Design review of a minibinder against a Faecalibacillus DUF1284 protein

A helical tyrosine lies at the heart of this site on the DUF1284 domain-containing protein from Faecalibacillus. A 64-residue minibinder lays its first helix mainly along the loop preceding that tyrosine, and its second against the target helix that carries it. All structures and effects described here are computed, not measured by experiment.

Target sequence: MNIKITPYHLFCIIKKYGENIELFHPDLKKQNDYYFVANSIIYRDIKFIAFTISEDDICKPCVYNEDNLCKVRDESYKNINKIIFDKLELVENNFYDFNYIIQLLQRKINFKMINECYYSCSINEKRKILRNMENGLNKLMNKQ

Starting binder: NKIKKKIERLERKIKIFEEGIKGMEEAHKIKGGNEFKKRFLEKFKARLEALKAKLEKAKEELKK

Predicted complex (target, then binder):
């Protein structure tokens, strides 16, 4: 299966997997595809992955997708994704092998990256995010 | 003690999967499922049955 996702959504899914979430449940109110995309990632049902700055496969079916309060249209959200695109040297809408992306993240994730992407979090929150992302990446690598 | 802890872990995991599967079935009623979503749901149902079998085996070991 192939997906298109924002890098920030991928980071959040990996972090939550590192927090020992084993199954993502649907949000029946928003009706987005977060649960489906996230479960497809953590159960390794993804072959190719493409990236976008804002609206992705998670957001498209959401009942609030065109709402002005939707965070994916906020400039701050777009800027976080642009930072991740730059640091990982990603080309928008290019399909990458999913294993390549997980290996790339394993090499690139460090505190400096977390500090820039989660700039509004406290130092303790950033440390926890880094640990959880490292744990999530290790679990994904072991499921191969 | 080890077996009792294993039983507790399996019971928690079974509950998580039962609630998740129920939610996915409700989601498919609202927006419909596609072939990938339906196949994915069947994989989780199969995993739930495997967990239940492990739980029954652990309960039998506790009786010994």
């Amino acid at each position: 299966m192939n997906i298109k996702i924002t890098p920030y959504h991928l980071f959040c899914i990996i972090k939550k997997y590192g927090e020992n979430i084993e199954l993502f449940h649907p949000d029946l109110k928003k009706q987005n595809d977060y649960y489906f995309v996230a479960n497809s990632i953590i159960y390794r049902d993804i072959k190719f992955i493409a990236f976008t700055i804002s609206e992705d496969d998670i957001c498209k079916p959401c009942v609030y997708n065109e709402d002005n309060l939707c965070k994916v249209r906020d400039e701050s959200y777009k800027n976080i994704n642009k930072i991740i695109f730059d640091k990982l040297e990603l080309v928008e809408n290019n399909f990458y092998d999913f294993n390549y992306i997980i290996q790339l993240l394993q090499r690139k994730i460090n505190f400096k990256m977390i500090n820039e992407c989660y700039y509004s979090c406290s130092i303790n929150e950033k440390r926890k995010i880094l640990r959880n992302m490292e744990n999530g990446l290790n679990k994904l690598m072991n499921k191969q | 003690n080890k077996i009792k802890k294993k039983i507790e872990r399996l019971e928690r995991k079974i509950k998580i999967f039962e609630e998740g599967i129920k939610g996915m079935e409700e989601a498919h009623k609202i927006k419909g499922g596609n072939e990938f979503k339906k196949r994915f749901l069947e994989k989780f149902k199969a995993r739930l049955e495997a967990l239940k079998a492990k739980l029954e085996k652990a309960k039998e070991e506790l009786k010994k």

Each variant is made from, and compared with, the best design so far, called the reference.

The first variant combines Ala27Leu and Lys31Arg in the first helix, and its predicted interface is better than the starting design's. Ala27 touches target Pro26, whereas leucine reaches target Leu28, Gln31 and the central Tyr35. Arginine moves position 31's hydrogen bond from the backbone of target Pro61 to that of Gln31 and adds a salt bridge to Asp33. Fuller packing and charge pairing may both help, and both changes are carried forward.

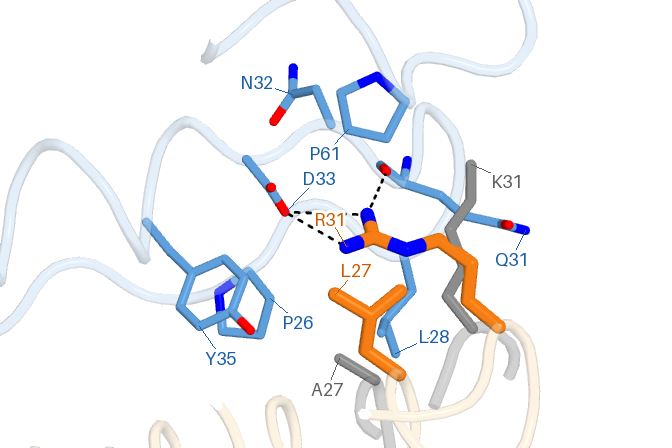
Ala27Leu and Lys31Arg near target Leu28, Gln31, Asp33 and Tyr35, with old side chains gray, new ones orange and target residues blue. Throughout, dashed lines are the polar contacts of just the one model drawn; the text follows the consensus of the predictions, so the two can differ.

With Lys37His and Arg47Met in the second helix, predicted binding improves. Histidine trades lysine's salt bridge with target Asp33 for a hydrogen bond and packing, while staying against target Phe36. Methionine lies on target Tyr43, as arginine did. Neither change can be credited alone, and both join the reference.

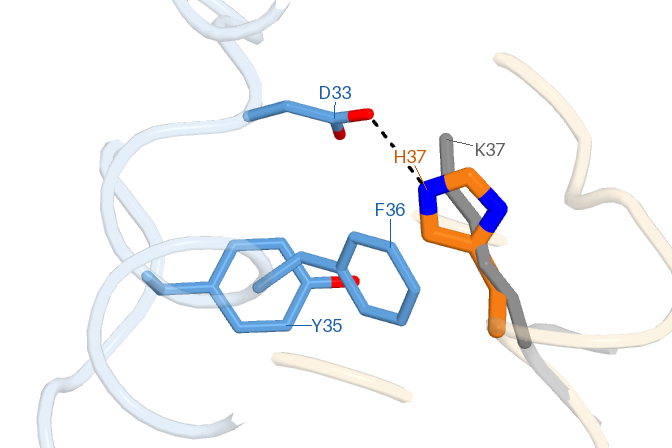
Lys37His beside target Asp33, Tyr35 and Phe36.

Per the model, Leu27Arg with Phe36Leu severely impairs recognition of the target. Arginine gives up target Leu28 to bond with Asp33 and the backbone of Gln31 and Asn32, possibly crowding a spot that binder Arg31 already serves. In the second helix, Leu36 loses target Met1 and only grazes target Phe36. The reference stands.

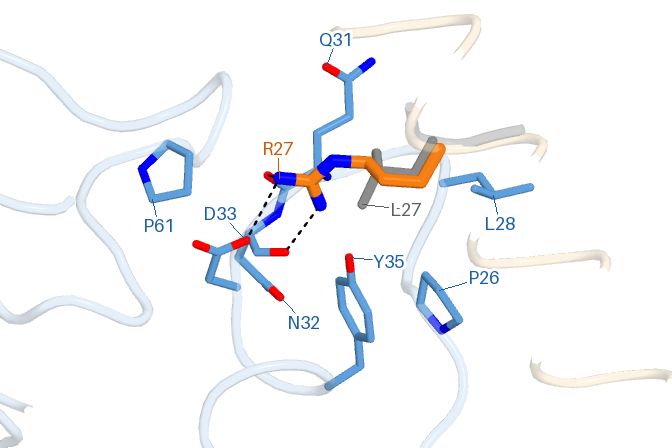
Leu27Arg among target Leu28, Gln31, Asn32, Asp33 and Tyr35.

Given Phe40Gln in the second helix, the binder is expected to bind more strongly. Phenylalanine spreads over target Phe36, Asn39, Ser40 and Asp45, a largely polar patch. Glutamine still rests on target Phe36 and forms hydrogen bonds to its backbone and to Ser40, which probably suits this surface better. The change is kept.

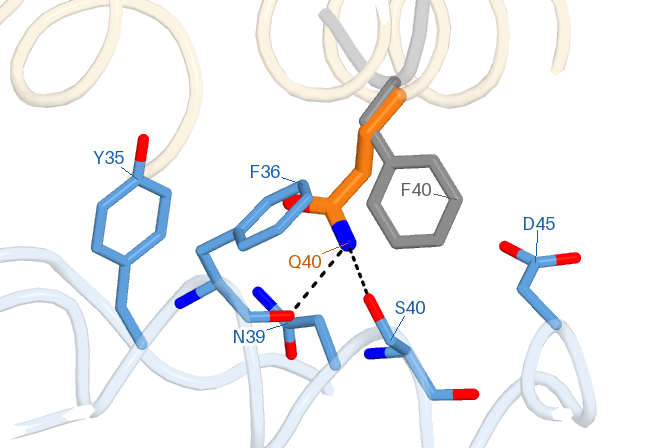
Phe40Gln facing target Phe36, Asn39, Ser40 and Asp45.

Phe36Tyr is predicted to be affinity-neutral. Either ring lies against target Met1 and Phe36, and the added hydroxyl gains no evident partner. The reference keeps phenylalanine.

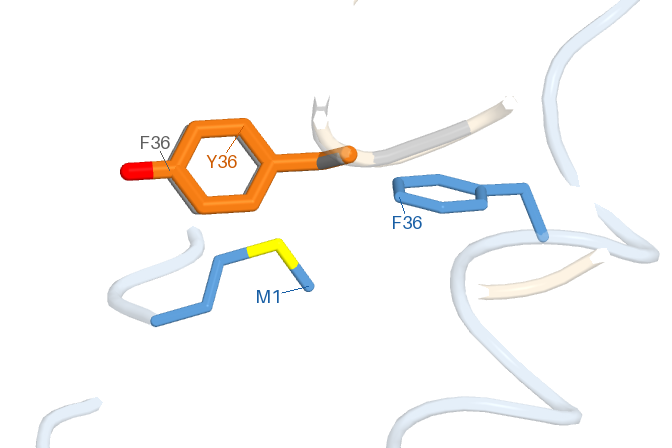
Binder Phe36Tyr next to target Met1 and Phe36.

For Ile30Leu with Gln40Phe, the modelled interface is worse than the reference's. Leu30, in the first helix, sits more firmly on target Gln31, but position 40 loses its hydrogen bonds, and binder His28 loses one to target Tyr35. Since this undoes the favorable glutamine change, the returning phenylalanine is the likelier cause. Neither change is kept.

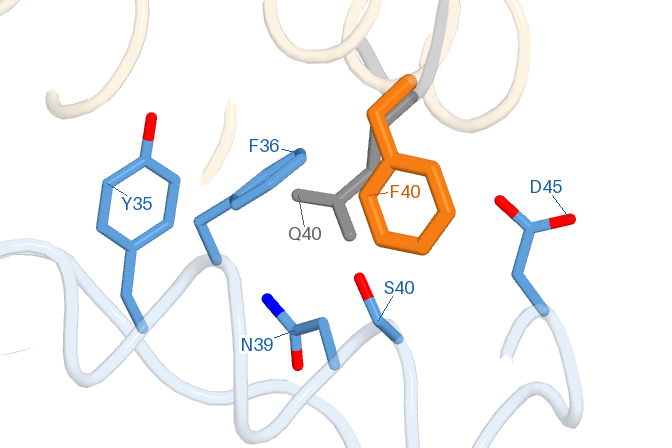
Gln40Phe beside target Phe36, Asn39, Ser40 and Asp45.

After Gly23Ile and Lys43Met, computed binding remains comparable. Isoleucine in the first helix covers target His25, Pro26 and Leu28, where glycine offers almost nothing. Methionine in the second exchanges a salt bridge to target Asp45 for contact with Tyr43. The effects may cancel or may both be small, and the reference is unchanged.

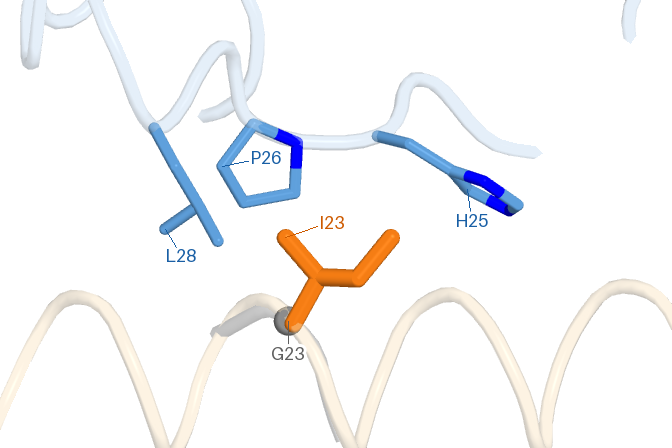
Gly23Ile near target His25, Pro26 and Leu28.

In the model, Lys13His with Phe36Leu leaves recognition intact. His13, in the first helix, stays against target Glu22 and adds a hydrogen bond to it, while Leu36 touches target Phe36 but not Met1. Neither is adopted, though the tolerance of Leu36 here points to Leu27Arg as the main source of the earlier large loss.

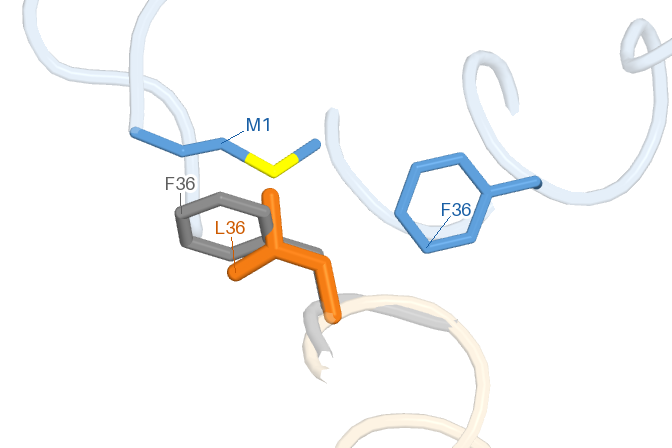
Binder Phe36Leu next to target Met1 and Phe36.

With Met24Arg in the first helix, the binder is expected to bind far less strongly. Methionine nestles among target Leu23, Pro26 and Tyr35, whereas arginine turns to Asp33 and the Gln31 backbone. The binder shifts, and its His28 and Arg31 lose their hydrogen bonds to target Tyr35 and Gln31. Methionine appears to be a hydrophobic anchor that a new salt bridge cannot replace, and it stays.

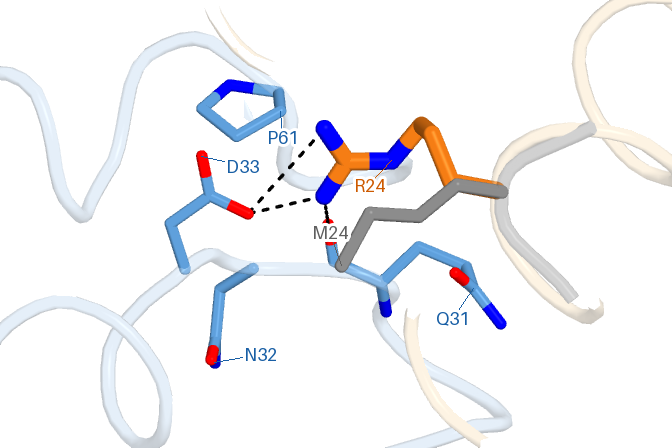
Met24Arg near target Gln31, Asn32 and Asp33, with the old binder laid onto the new pose.

The prediction for Lys43Arg is neutral for affinity. A hydrogen bond to the backbone of target Tyr43 replaces the salt bridge to Asp45, suggesting that this charge pair is not essential. Lysine is retained.

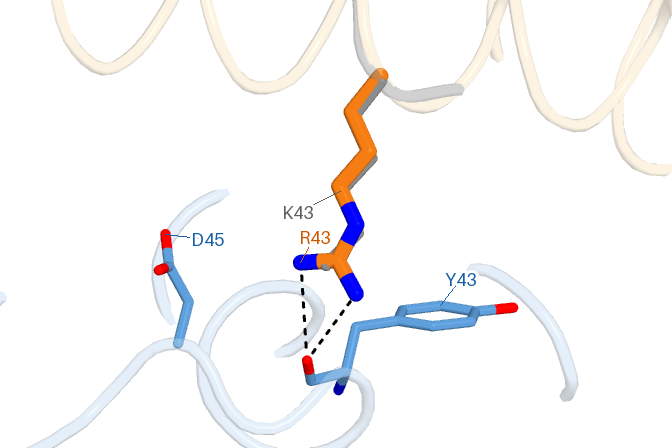
Lys43Arg beside target Tyr43 and Asp45.

Glu26Leu with Leu27Trp gives a poorer predicted interface than the reference. Position 26, in the first helix, touches target Leu28 either way. Tryptophan adds contact with target Pro26 and a hydrogen bond to the Asn32 backbone, but binder Arg31 loses its bonds to target Gln31 and Asp33. The bulky ring may cost its neighbor more than it gains, and both changes are dropped.

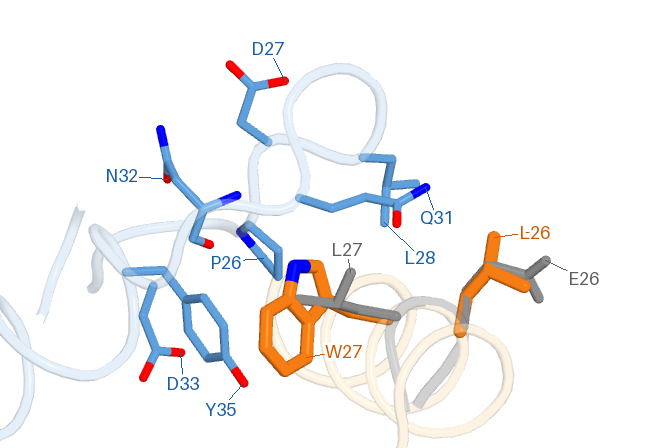
Glu26Leu and Leu27Trp among target Pro26, Leu28, Gln31, Asn32 and Tyr35.

Modelled binding holds about level after Ile16Phe and Glu19Asp in the first helix. Position 16 keeps its backbone hydrogen bond to target His25, which needs no particular side chain, and the ring adds contact with Leu23. Either acid at 19 only brushes target His25. Binder Lys13 gains a salt bridge to target Glu22, yet the extra contacts bring no clear benefit, and the reference stands.

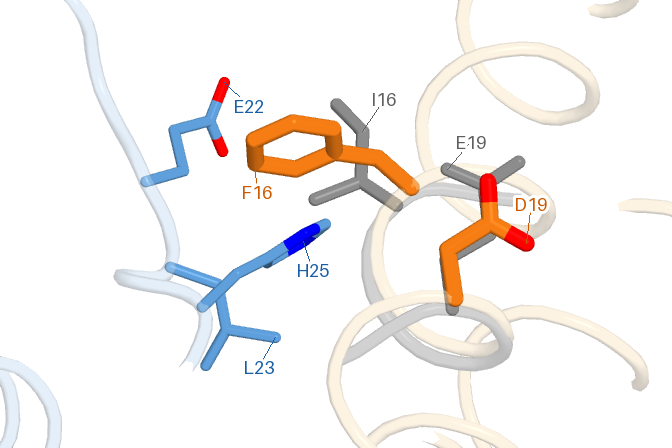
Ile16Phe and Glu19Asp near target Glu22, Leu23 and His25.

According to the model, Lys43Ala preserves recognition. Alanine loses the salt bridge to target Asp45 and makes no lasting contact in its place, the most direct sign that this side chain contributes little. The change is not carried forward.

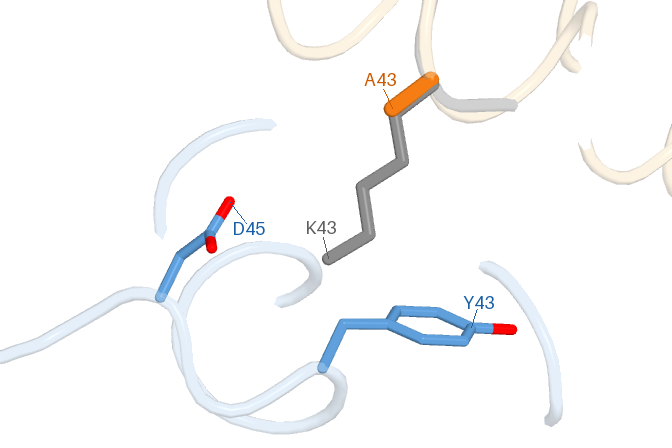
Lys43Ala beside target Tyr43 and Asp45.

With Met47Gln, the binder is expected to bind about as strongly. Methionine lies on target Tyr43 while glutamine hardly meets it, so close packing here seems optional. Methionine stays.

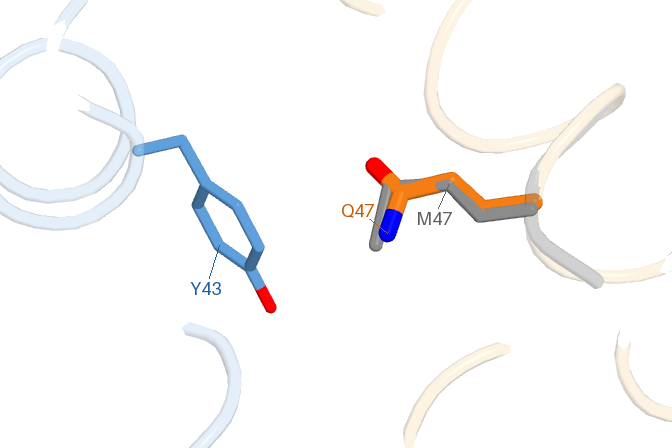
Met47Gln next to target Tyr43.

Together, Phe36Asp and Phe44Met in the second helix are computed to be affinity-neutral. Aspartate still touches target Met1 and Phe36, so binder position 36 apparently needs no ring. Met44 keeps target Leu23 and Tyr43 but loses Asn39, and binder His28 loses its hydrogen bond to target Tyr35. The remaining hydrophobic packing may be enough. Neither change is adopted.

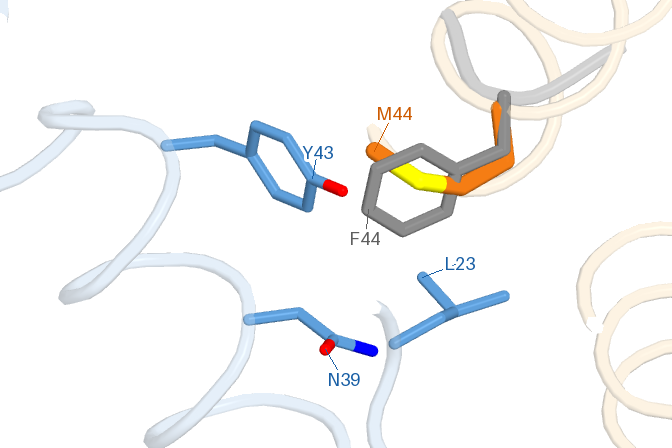
Phe44Met among target Leu23, Asn39 and Tyr43.

The predicted interface for Phe17Trp with Leu27Trp is worse than the reference's. Trp17, in the first helix, keeps target Leu23 and adds Glu22, and Trp27 again reaches more of the loop than leucine does. Once more, binder Arg31 loses its hydrogen bond and salt bridge. Seeing this in both Trp27 variants implicates that ring, although it is never tested alone. The reference is kept.

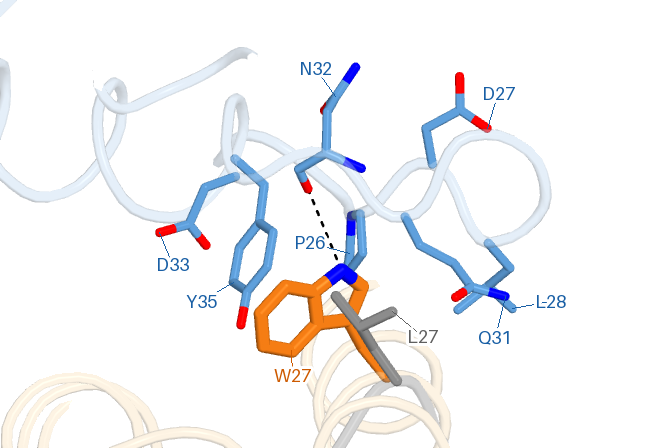
Leu27Trp among target Pro26, Leu28, Gln31, Asp33 and Tyr35.

After Arg31Gly, predicted binding deteriorates. Glycine gives up the salt bridge to target Asp33, the hydrogen bond to the Gln31 backbone and the contact with Pro61, and it may also loosen the helix. This supports the idea that disturbing Arg31 hurts the Trp27 variants. Arginine stays.

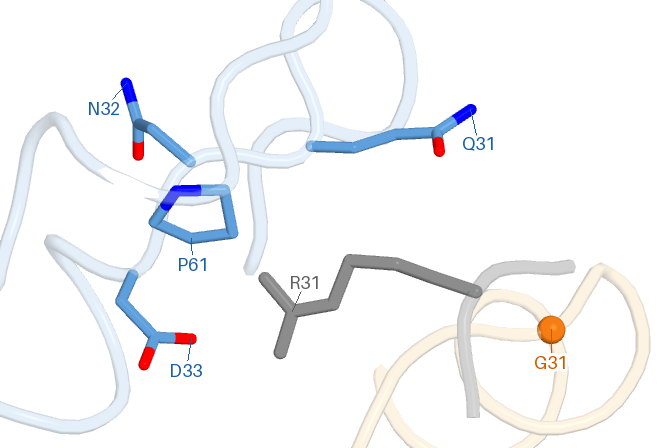
Arg31Gly near target Gln31, Asp33 and Pro61.

The best design overall carries Ala27Leu, Lys31Arg, Lys37His, Phe40Gln and Arg47Met. Its interface is modelled with confidence and is predicted to be far better than the starting one.

Final binder: NKIKKKIERLERKIKIFEEGIKGMEELHKIRGGNEFHKRQLEKFKAMLEALKAKLEKAKEELKK

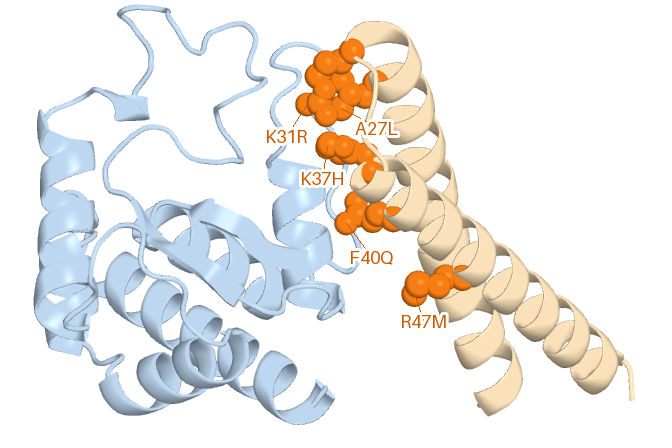
The whole final complex, with the target pale blue, the binder pale orange and side chains that differ from the start as orange spheres.

The predictions favor a binder whose first helix holds the target's loop and Tyr35 with moderately sized hydrophobic side chains, methionine at 24 and leucine at 27, while arginine at 31 engages target Asp33 and the Gln31 backbone. On the second helix they favor glutamine over phenylalanine at 40, hydrogen bonding to target Ser40 and the Phe36 backbone. Binder His37 and Met47 are supported only as a pair, and both residues seen at 44 give hydrophobic cover to target Leu23 and Tyr43.

Binder positions 36, 43 and 47 appear tolerant, and added contacts at 13, 16 and 23 show no clear gain in the combinations tried. The predictions argue against arginine at 24 or 27, tryptophan at 27, and changes that strip binder Arg31 of its polar contacts.